# Side-chain replacements in a minibinder against a Selenomonadaceae helix-turn-helix protein

The target is a DNA-binding helix-turn-helix protein from Selenomonadaceae.

Target sequence: MLEIYKRIRARREELGISQEELAKRMGYKSRSSINKIEKGENDIPQSKIVAFAQALRTTPEALMGWETSDTSPQSNTPSDPASILLDDEEIRTLARNGLENLPPEQQEKKKAQFKKIMSVVFDEDDDE

Starting binder: SMEMPIIRLFKRMRKEMKKILEMSGMAHQMQREIRRFREEEREELRELIEEIRRELGEEEAEDYIQLLLMLYEFMMEYFKRQFRRYFERLAQ

Computed backbone of the complex, before any changes:
Amino acid sequence: MLEIYKRIRARREELGISQEELAKRMGYKSRSSINKIEKGENDIPQSKIVAFAQALRTTPEALMGWETSDTSPQSNTPSDPASILLDDEEIRTLARNGLENLPPEQQEKKKAQFKKIMSVVFDEDDDE
Amino acid sequence: SMEMPIIRLFKRMRKEMKKILEMSGMAHQMQREIRRFREEEREELRELIEEIRRELGEEEAEDYIQLLLMLYEFMMEYFKRQFRRYFERLAQ
Repeated sequence: MLEIYKRIRARREELGISQEELAKRMGYKSRSSINKIEKGENDIPQSKIVAFAQALRTTPEALMGWETSDTSPQSNTPSDPASILLDDEEIRTLARNGLENLPPEQQEKKKAQFKKIMSVVFDEDDDE
Repeated sequence: SMEMPIIRLFKRMRKEMKKILEMSGMAHQMQREIRRFREEEREELRELIEEIRRELGEEEAEDYIQLLLMLYEFMMEYFKRQFRRYFERLAQ
């Protein structure tokens, strides 16, 4: 949802630190570099993402937007009774509960099926 | 059986993730590809769920859908860890 430069600004403000303080943590000479980045005027080399994550007390995957479970006010979307696709947290919950609620024998059968499929998925030799 | 469509989906996801992890350059550009990947794979997941429900009886469909969701969650978590490791290698 948010571009990386907006994520950086939002996280900095959440921590209550200034652009100057973030520049200091990043080893930049002045807040001007941070200001341009947060405005989207300069992009960030991929090699700097870990340093930004550390300076902002977060993870590279969070800055890059891997998780989509944003609990912002947009969560009032009407429920579609035929909707199958859920957000990441709902999928995670259904996957866990579906396995854990099975009898042990059926859990082992499902795990075996899972492993069989994954072995084929990760087989890189002459696939096809 | 629905195993082959499921396998094809996850093989494509693995290949697309490999392409993204081979990108060099700037974070914002890579972020757009990650977002596109996540949005496209969710849509394909939805489409496969609908196909399973059309092709199979209710009980068998539910069994495959549960398996599909388990596979999807594992793959997304696996990819997230691969991104973390990738960025950590770049920072060294």

All complex structures here are predicted, and every effect on binding is computed from them rather than measured.

## Round 1

With G25T, Q66E and L71D, predicted binding stays put. Binder L71 lies against target F114, I117 and M118. Aspartate loses M118 but forms a salt bridge with target K110, which may offset the cost of a charge beside hydrophobic residues. E66 gives up hydrogen bonds to the target backbone, while T25 still bonds to target Q46. The starting binder remains the current lead.

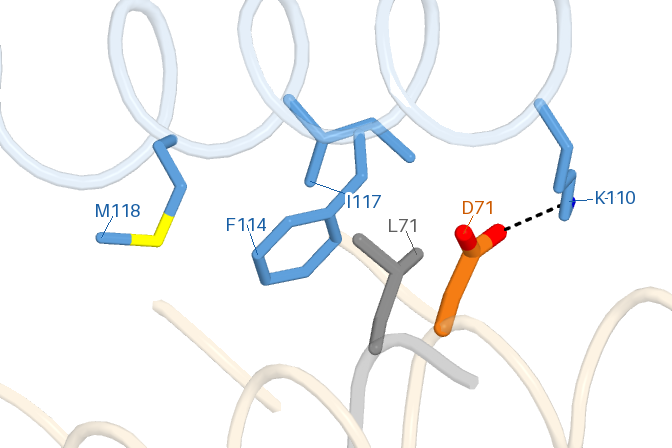
L71D beside target K110, F114, I117 and M118, with the old side chain gray, the new one orange and target residues blue. Throughout, dashed lines are the polar contacts of just the one model drawn; the text follows the consensus of the predictions, so the two can differ.

## Round 2

I49A, E73L and K80L have no appreciable predicted effect on binding. The leucines remove the binder's salt bridges to target R92 and E67, although L80 still rests on target E61 and W66. Neither I49 nor A49 touches the target consistently. These charge pairs appear dispensable here, perhaps because water competes for them. The current lead stands.

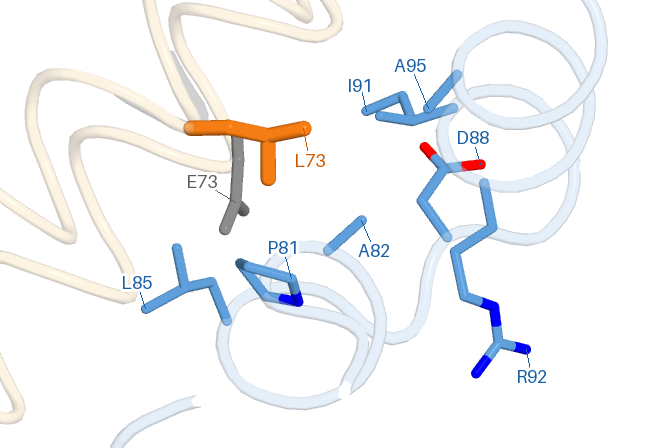
E73L near target D88, I91, R92 and A95.

## Round 3

The K18R, M23A, R35K variant shows essentially unchanged predicted binding. In the binder's first helix, R18 gains a salt bridge to target E124, while in the second, K35 loses one to target E3. The two may cancel. Position 23 only grazes the target with either side chain. Nothing is carried forward.

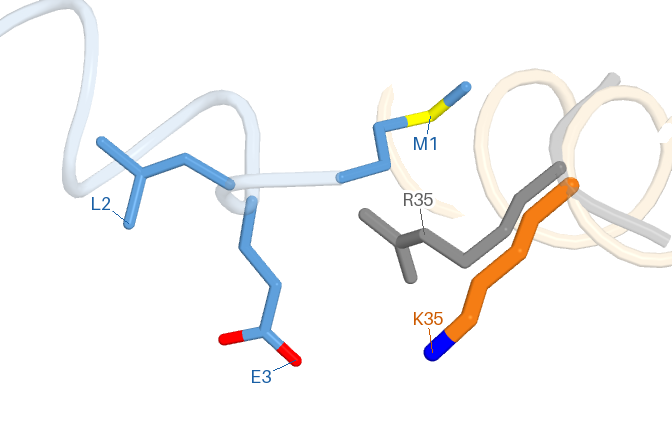
R35K with target M1, L2 and E3.

## Round 4

As for I7Y, H28R and F87G, modelled binding is about the same. Y7 meets target I117 and V120 just as isoleucine does. R28 trades contacts with target E3 and I4 for a hydrogen bond to the backbone of target G40. Glycine removes the binder's F87 ring from target Q46, I49, P60 and M64, so that ring seems less necessary than its contacts suggest. The current lead is kept.

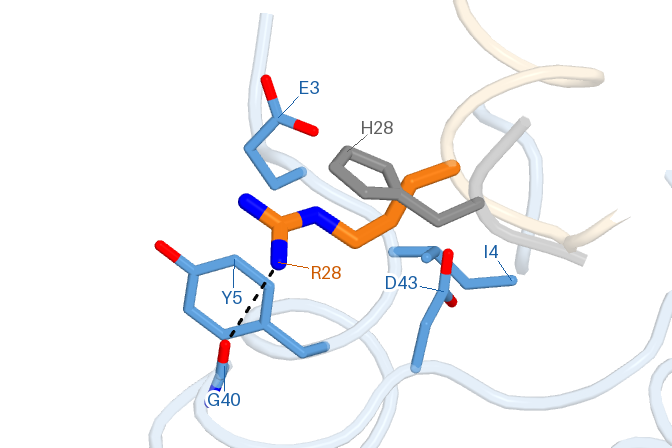
H28R among target E3, I4, Y5, G40 and D43.

## Round 5

With G25S, L45Q and F74L, predicted binding goes down. S25 keeps the backbone hydrogen bond to target Q46, L74 still meets target F114 and M118, and Q45 loses only a glancing contact with target I91. These small changes explain little, although binder F37 and R38 also lose interactions with target W66. The replacements are dropped.

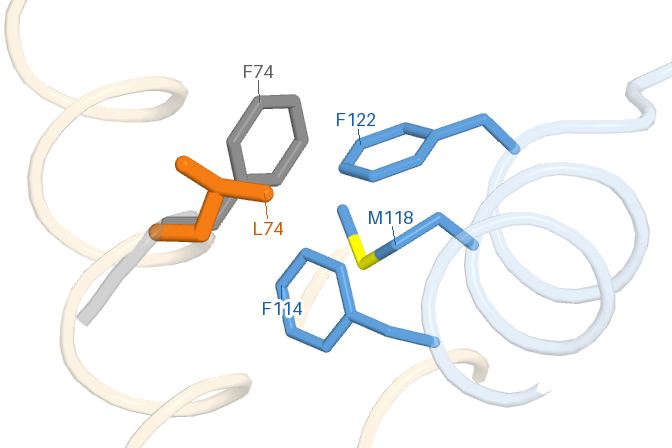
F74L against target F114, M118 and F122.

## Round 6

Q31K, I34A and R42D are predicted to be strongly unfavorable, and the binder cannot be placed reliably on the target. All three sit in the binder's second helix. In the current lead, Q31 hydrogen-bonds to the backbone of target L2 and I4, I34 covers target M64 and W66, and R42 pairs with target D88. Alanine would cover less hydrophobic surface, and aspartate would face a like charge, but without a trustworthy structure these are conjectures. None is retained.

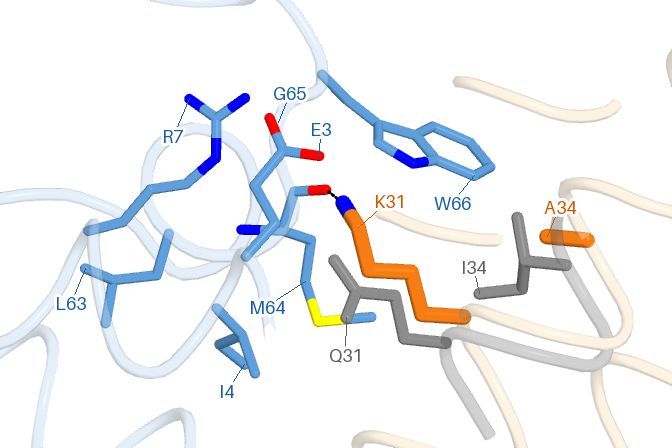
Q31K and I34A with target E3, I4, M64 and W66.

## Round 7

The L67Q, Y72G, F79M variant shows greatly reduced predicted binding. Binder L67 nestles among target K110, Q113, F114 and I117, whereas glutamine offers only a hydrogen bond to Q113. G72 abandons target I91 and may also destabilize the binder's third helix. M79 stays on target W66. Lost hydrophobic contact is a plausible cause, and the current lead stays.

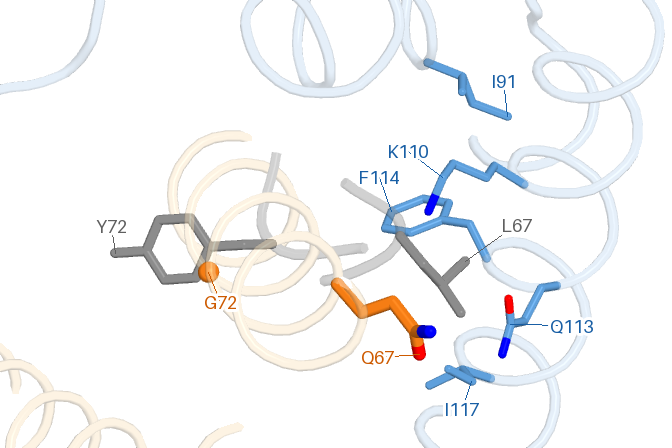
L67Q and Y72G with target I91, K110, Q113, F114 and I117.

## Round 8

When it comes to K11I, A27W and L67W, predicted binding suffers badly. Binder A27 sits close against target I44 and I49. Tryptophan reaches further, to target I4, I8, L63 and M64, but the neighboring binder G25 loses its backbone bond to target Q46, suggesting crowding. I11 forfeits a salt bridge to target D127, and W67 loses target F114. Extra contacts need not mean a better fit, and the variant is set aside.

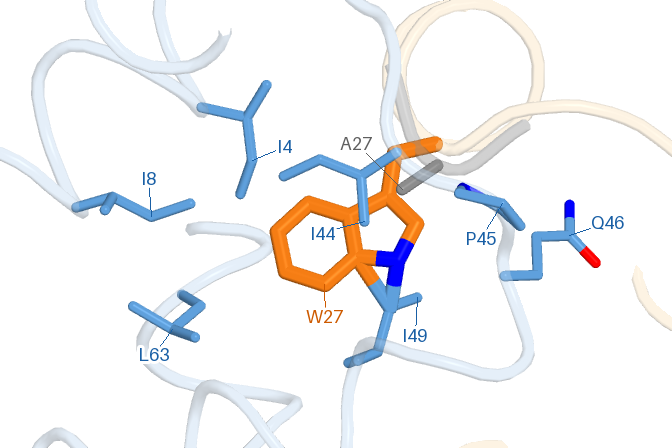
A27W among target I4, I8, I44, Q46, I49 and L63.

## Round 9

With M26R, F83M and F87L, predicted binding goes up. Binder F83 touches only target W66, while flexible methionine also reaches E61 and M64. One helical turn away, the smaller L87 retains only target I49. In the loop, R26 lies against target D43, a compatible charge, though no salt bridge appears. Aliphatic side chains may fit this surface better than the two rings, but no replacement is tested alone. All three enter the current lead.

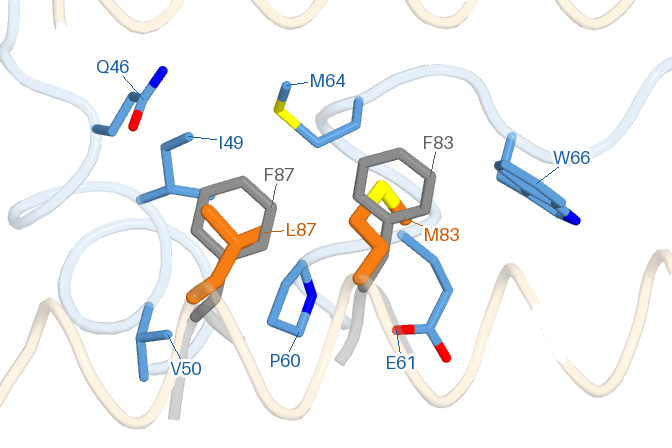
F87L and F83M with target Q46, I49, E61, M64 and W66.

## Round 10

G25T, M30L and Y86H are favorable for predicted binding. T25 preserves the backbone bond to target Q46, and H86 hydrogen-bonds to Q46 as tyrosine does. L30 keeps target M64 but releases Q46. Nearby, binder S24 and R26 gain hydrogen bonds to target Q46 and D43, so the loop may be better seated. G25T also appears in the neutral round 1 and cannot take the credit by itself. This variant becomes the current lead, with all three added.

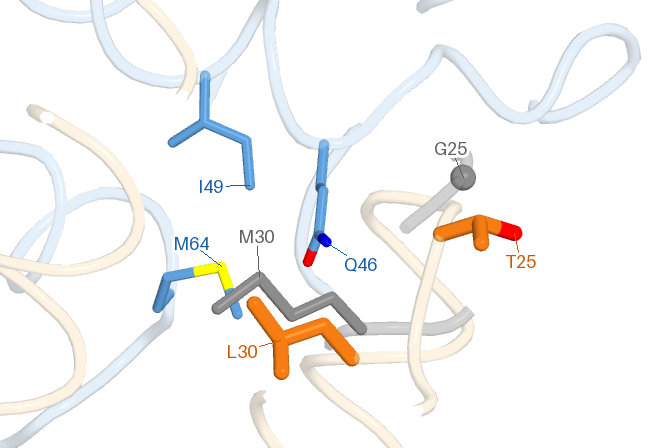
M30L and G25T near target Q46, I49 and M64.

## Round 11

The F10Y, L71F, E73H variant shows reduced predicted binding. Y10 stays on target V121, and F71 adds V121 to its hydrophobic neighbors. H73 loses salt bridges to target R92 and R96, while binder R38 and R42 both lose target D88. Since E73L is tolerated in round 2, the wider loss of charge pairing may matter more than position 73 alone. The current lead is unchanged.

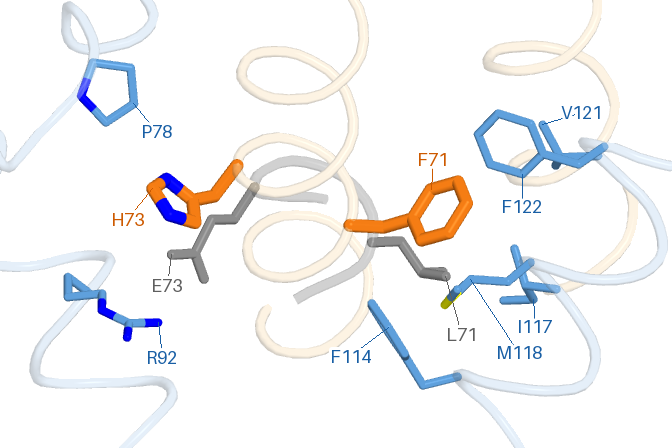
L71F and E73H with target P78, R92, F114, I117, M118 and V121.

## Round 12

For R26S, D63N and L67N, predicted binding suffers. S26 hydrogen-bonds to target D43 but no longer covers P45. Neutral N63 cannot keep the salt bridge to target K110. N67 bonds to that lysine instead, but leaves target F114 and I117. As in round 7, a polar residue at 67 seems a poor substitute for leucine. These replacements are discarded.

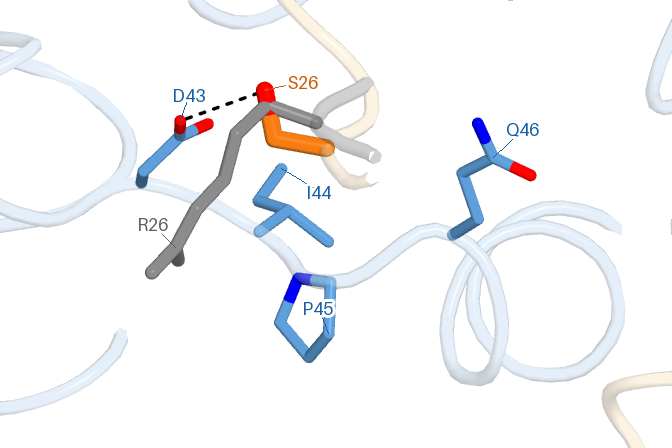
R26S beside target D43, I44, P45 and Q46.

## Round 13

With R26Y, F74S and A91Y, predicted binding holds steady. Y26 lies along target D43, I44 and P45. S74 keeps target F114 but loses M118 and F122, while Y91 extends from target V50 to A51 and hydrogen-bonds to Q54. Gains may balance losses. Tolerance of serine also cautions against blaming round 5 on a smaller residue at 74. The current lead remains.

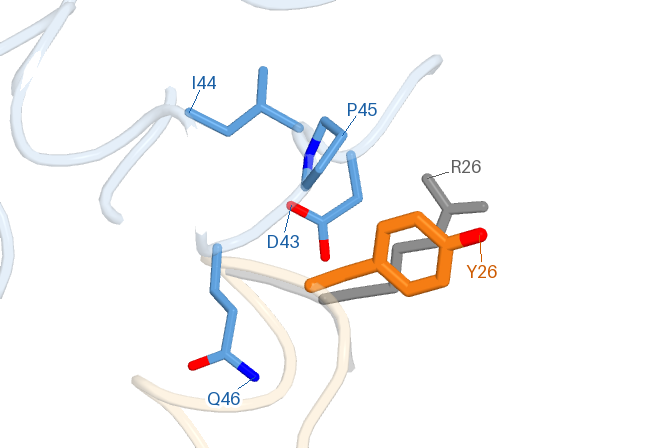
R26Y alongside target D43, I44, P45 and Q46.

## Round 14

L45F, E77D and L90F are unfavorable for predicted binding. Binder L45 touches target I91, and L90 spans target Q46 and S47. Despite their bulk, F45 loses I91 and F90 keeps only S47, so rigid rings may fit these sites less well. D77 gives up only a marginal contact with target R92. None is carried forward.

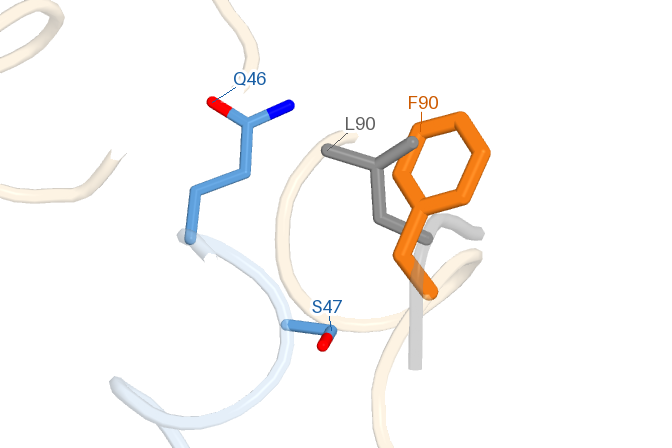
L90F next to target Q46 and S47.

## Round 15

The R38E, R84V, L87K variant shows sharply reduced predicted binding. None of the new side chains holds a steady target contact. Binder R38 pairs with target D88, which glutamate would repel, and valine cannot replace the salt bridge from R84 to target E61. Because glycine is tolerated at 87, any harm from lysine probably comes from placing a charge near target I49. The current lead is retained.

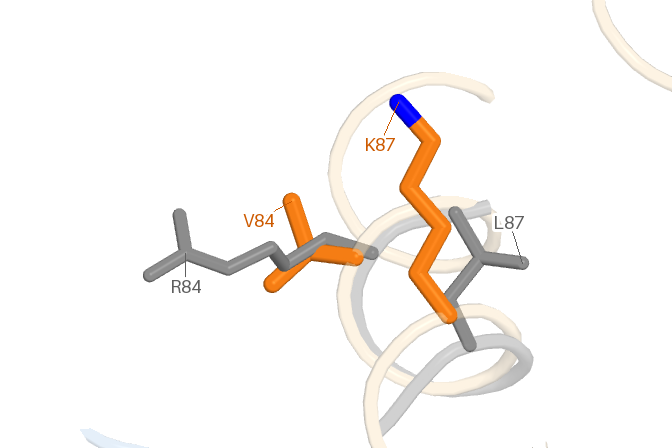
L87K and R84V, with the old binder laid onto the new pose and no target residue close enough to draw.

## Round 16

In the case of R35L, L69A and L90M, modelled binding is essentially unaffected. L35 exchanges the salt bridge to target E3 for contact with target M1, again suggesting that this pair is optional. A69 loses target P81 but still meets L94 and A95. Unlike phenylalanine, M90 keeps both target Q46 and S47. The current lead stays.

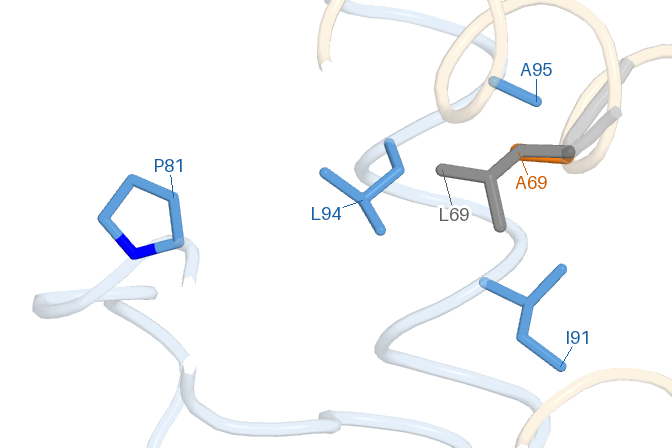
L69A with target P81, I91, L94 and A95.

## Round 17

With T25F, L67Y and E88M, predicted binding falls steeply. Y67 hydrogen-bonds to the backbone of target Q113 and F114 but loses K110. F25 keeps its backbone bond to target Q46, although binder S24 and Q29 lose their bonds to the target. M88 gains contact with target V50. The rings may be too bulky for their sites, but the contacts do not clearly explain so large a drop. The variant is not kept.

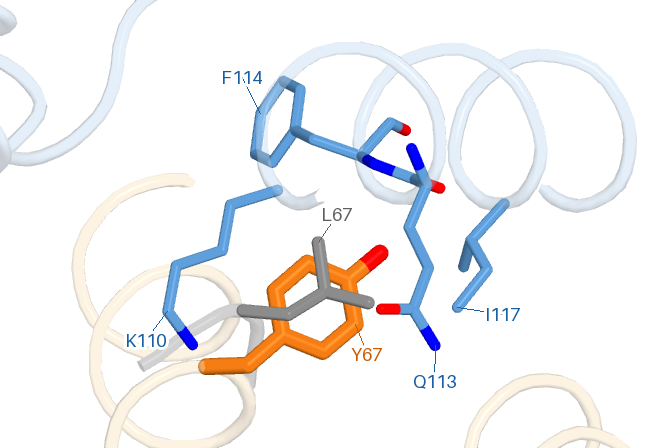
L67Y among target K110, Q113, F114 and I117.

## The resulting binder

The best design comes from round 10 and carries G25T, M26R, M30L, F83M, Y86H and F87L. It is predicted to bind far better than the starting binder, and its interface is modelled with confidence.

Final binder: SMEMPIIRLFKRMRKEMKKILEMSTRAHQLQREIRRFREEEREELRELIEEIRRELGEEEAEDYIQLLLMLYEFMMEYFKRQMRRHLERLAQ

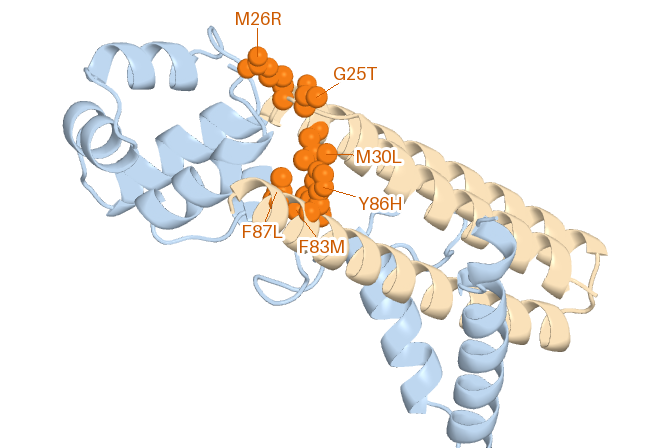
The whole final complex, with the target pale blue, the binder pale orange and side chains that differ from the start as orange spheres.

## What the predictions favor for this target

Replacements come in groups, so each preference is an inference.

Around target D43 to Q46, the predictions favor a binder loop rich in backbone hydrogen bonds, with threonine at 25, a large side chain such as arginine at 26 and a small alanine at 27. Beside target I49, M64 and W66, they favor aliphatic L30, I34, M83 and L87, with Q31 and H86 supplying hydrogen bonds.

Against target F114 and I117, leucine looks best at binder position 67, since every variant with a polar or aromatic residue there loses predicted binding. Charges should complement the target: binder R38 and R42 with target D88, R84 with target E61, and D63 with target K110. Binder positions 35, 69 and 80 appear more forgiving.

The predictions argue against acidic residues at binder positions 38 and 42, lysine at 87, glycine at 72, and bulky rings at 25, 27, 45 or 90. This target appears to reward close fit and matched charge more than added bulk.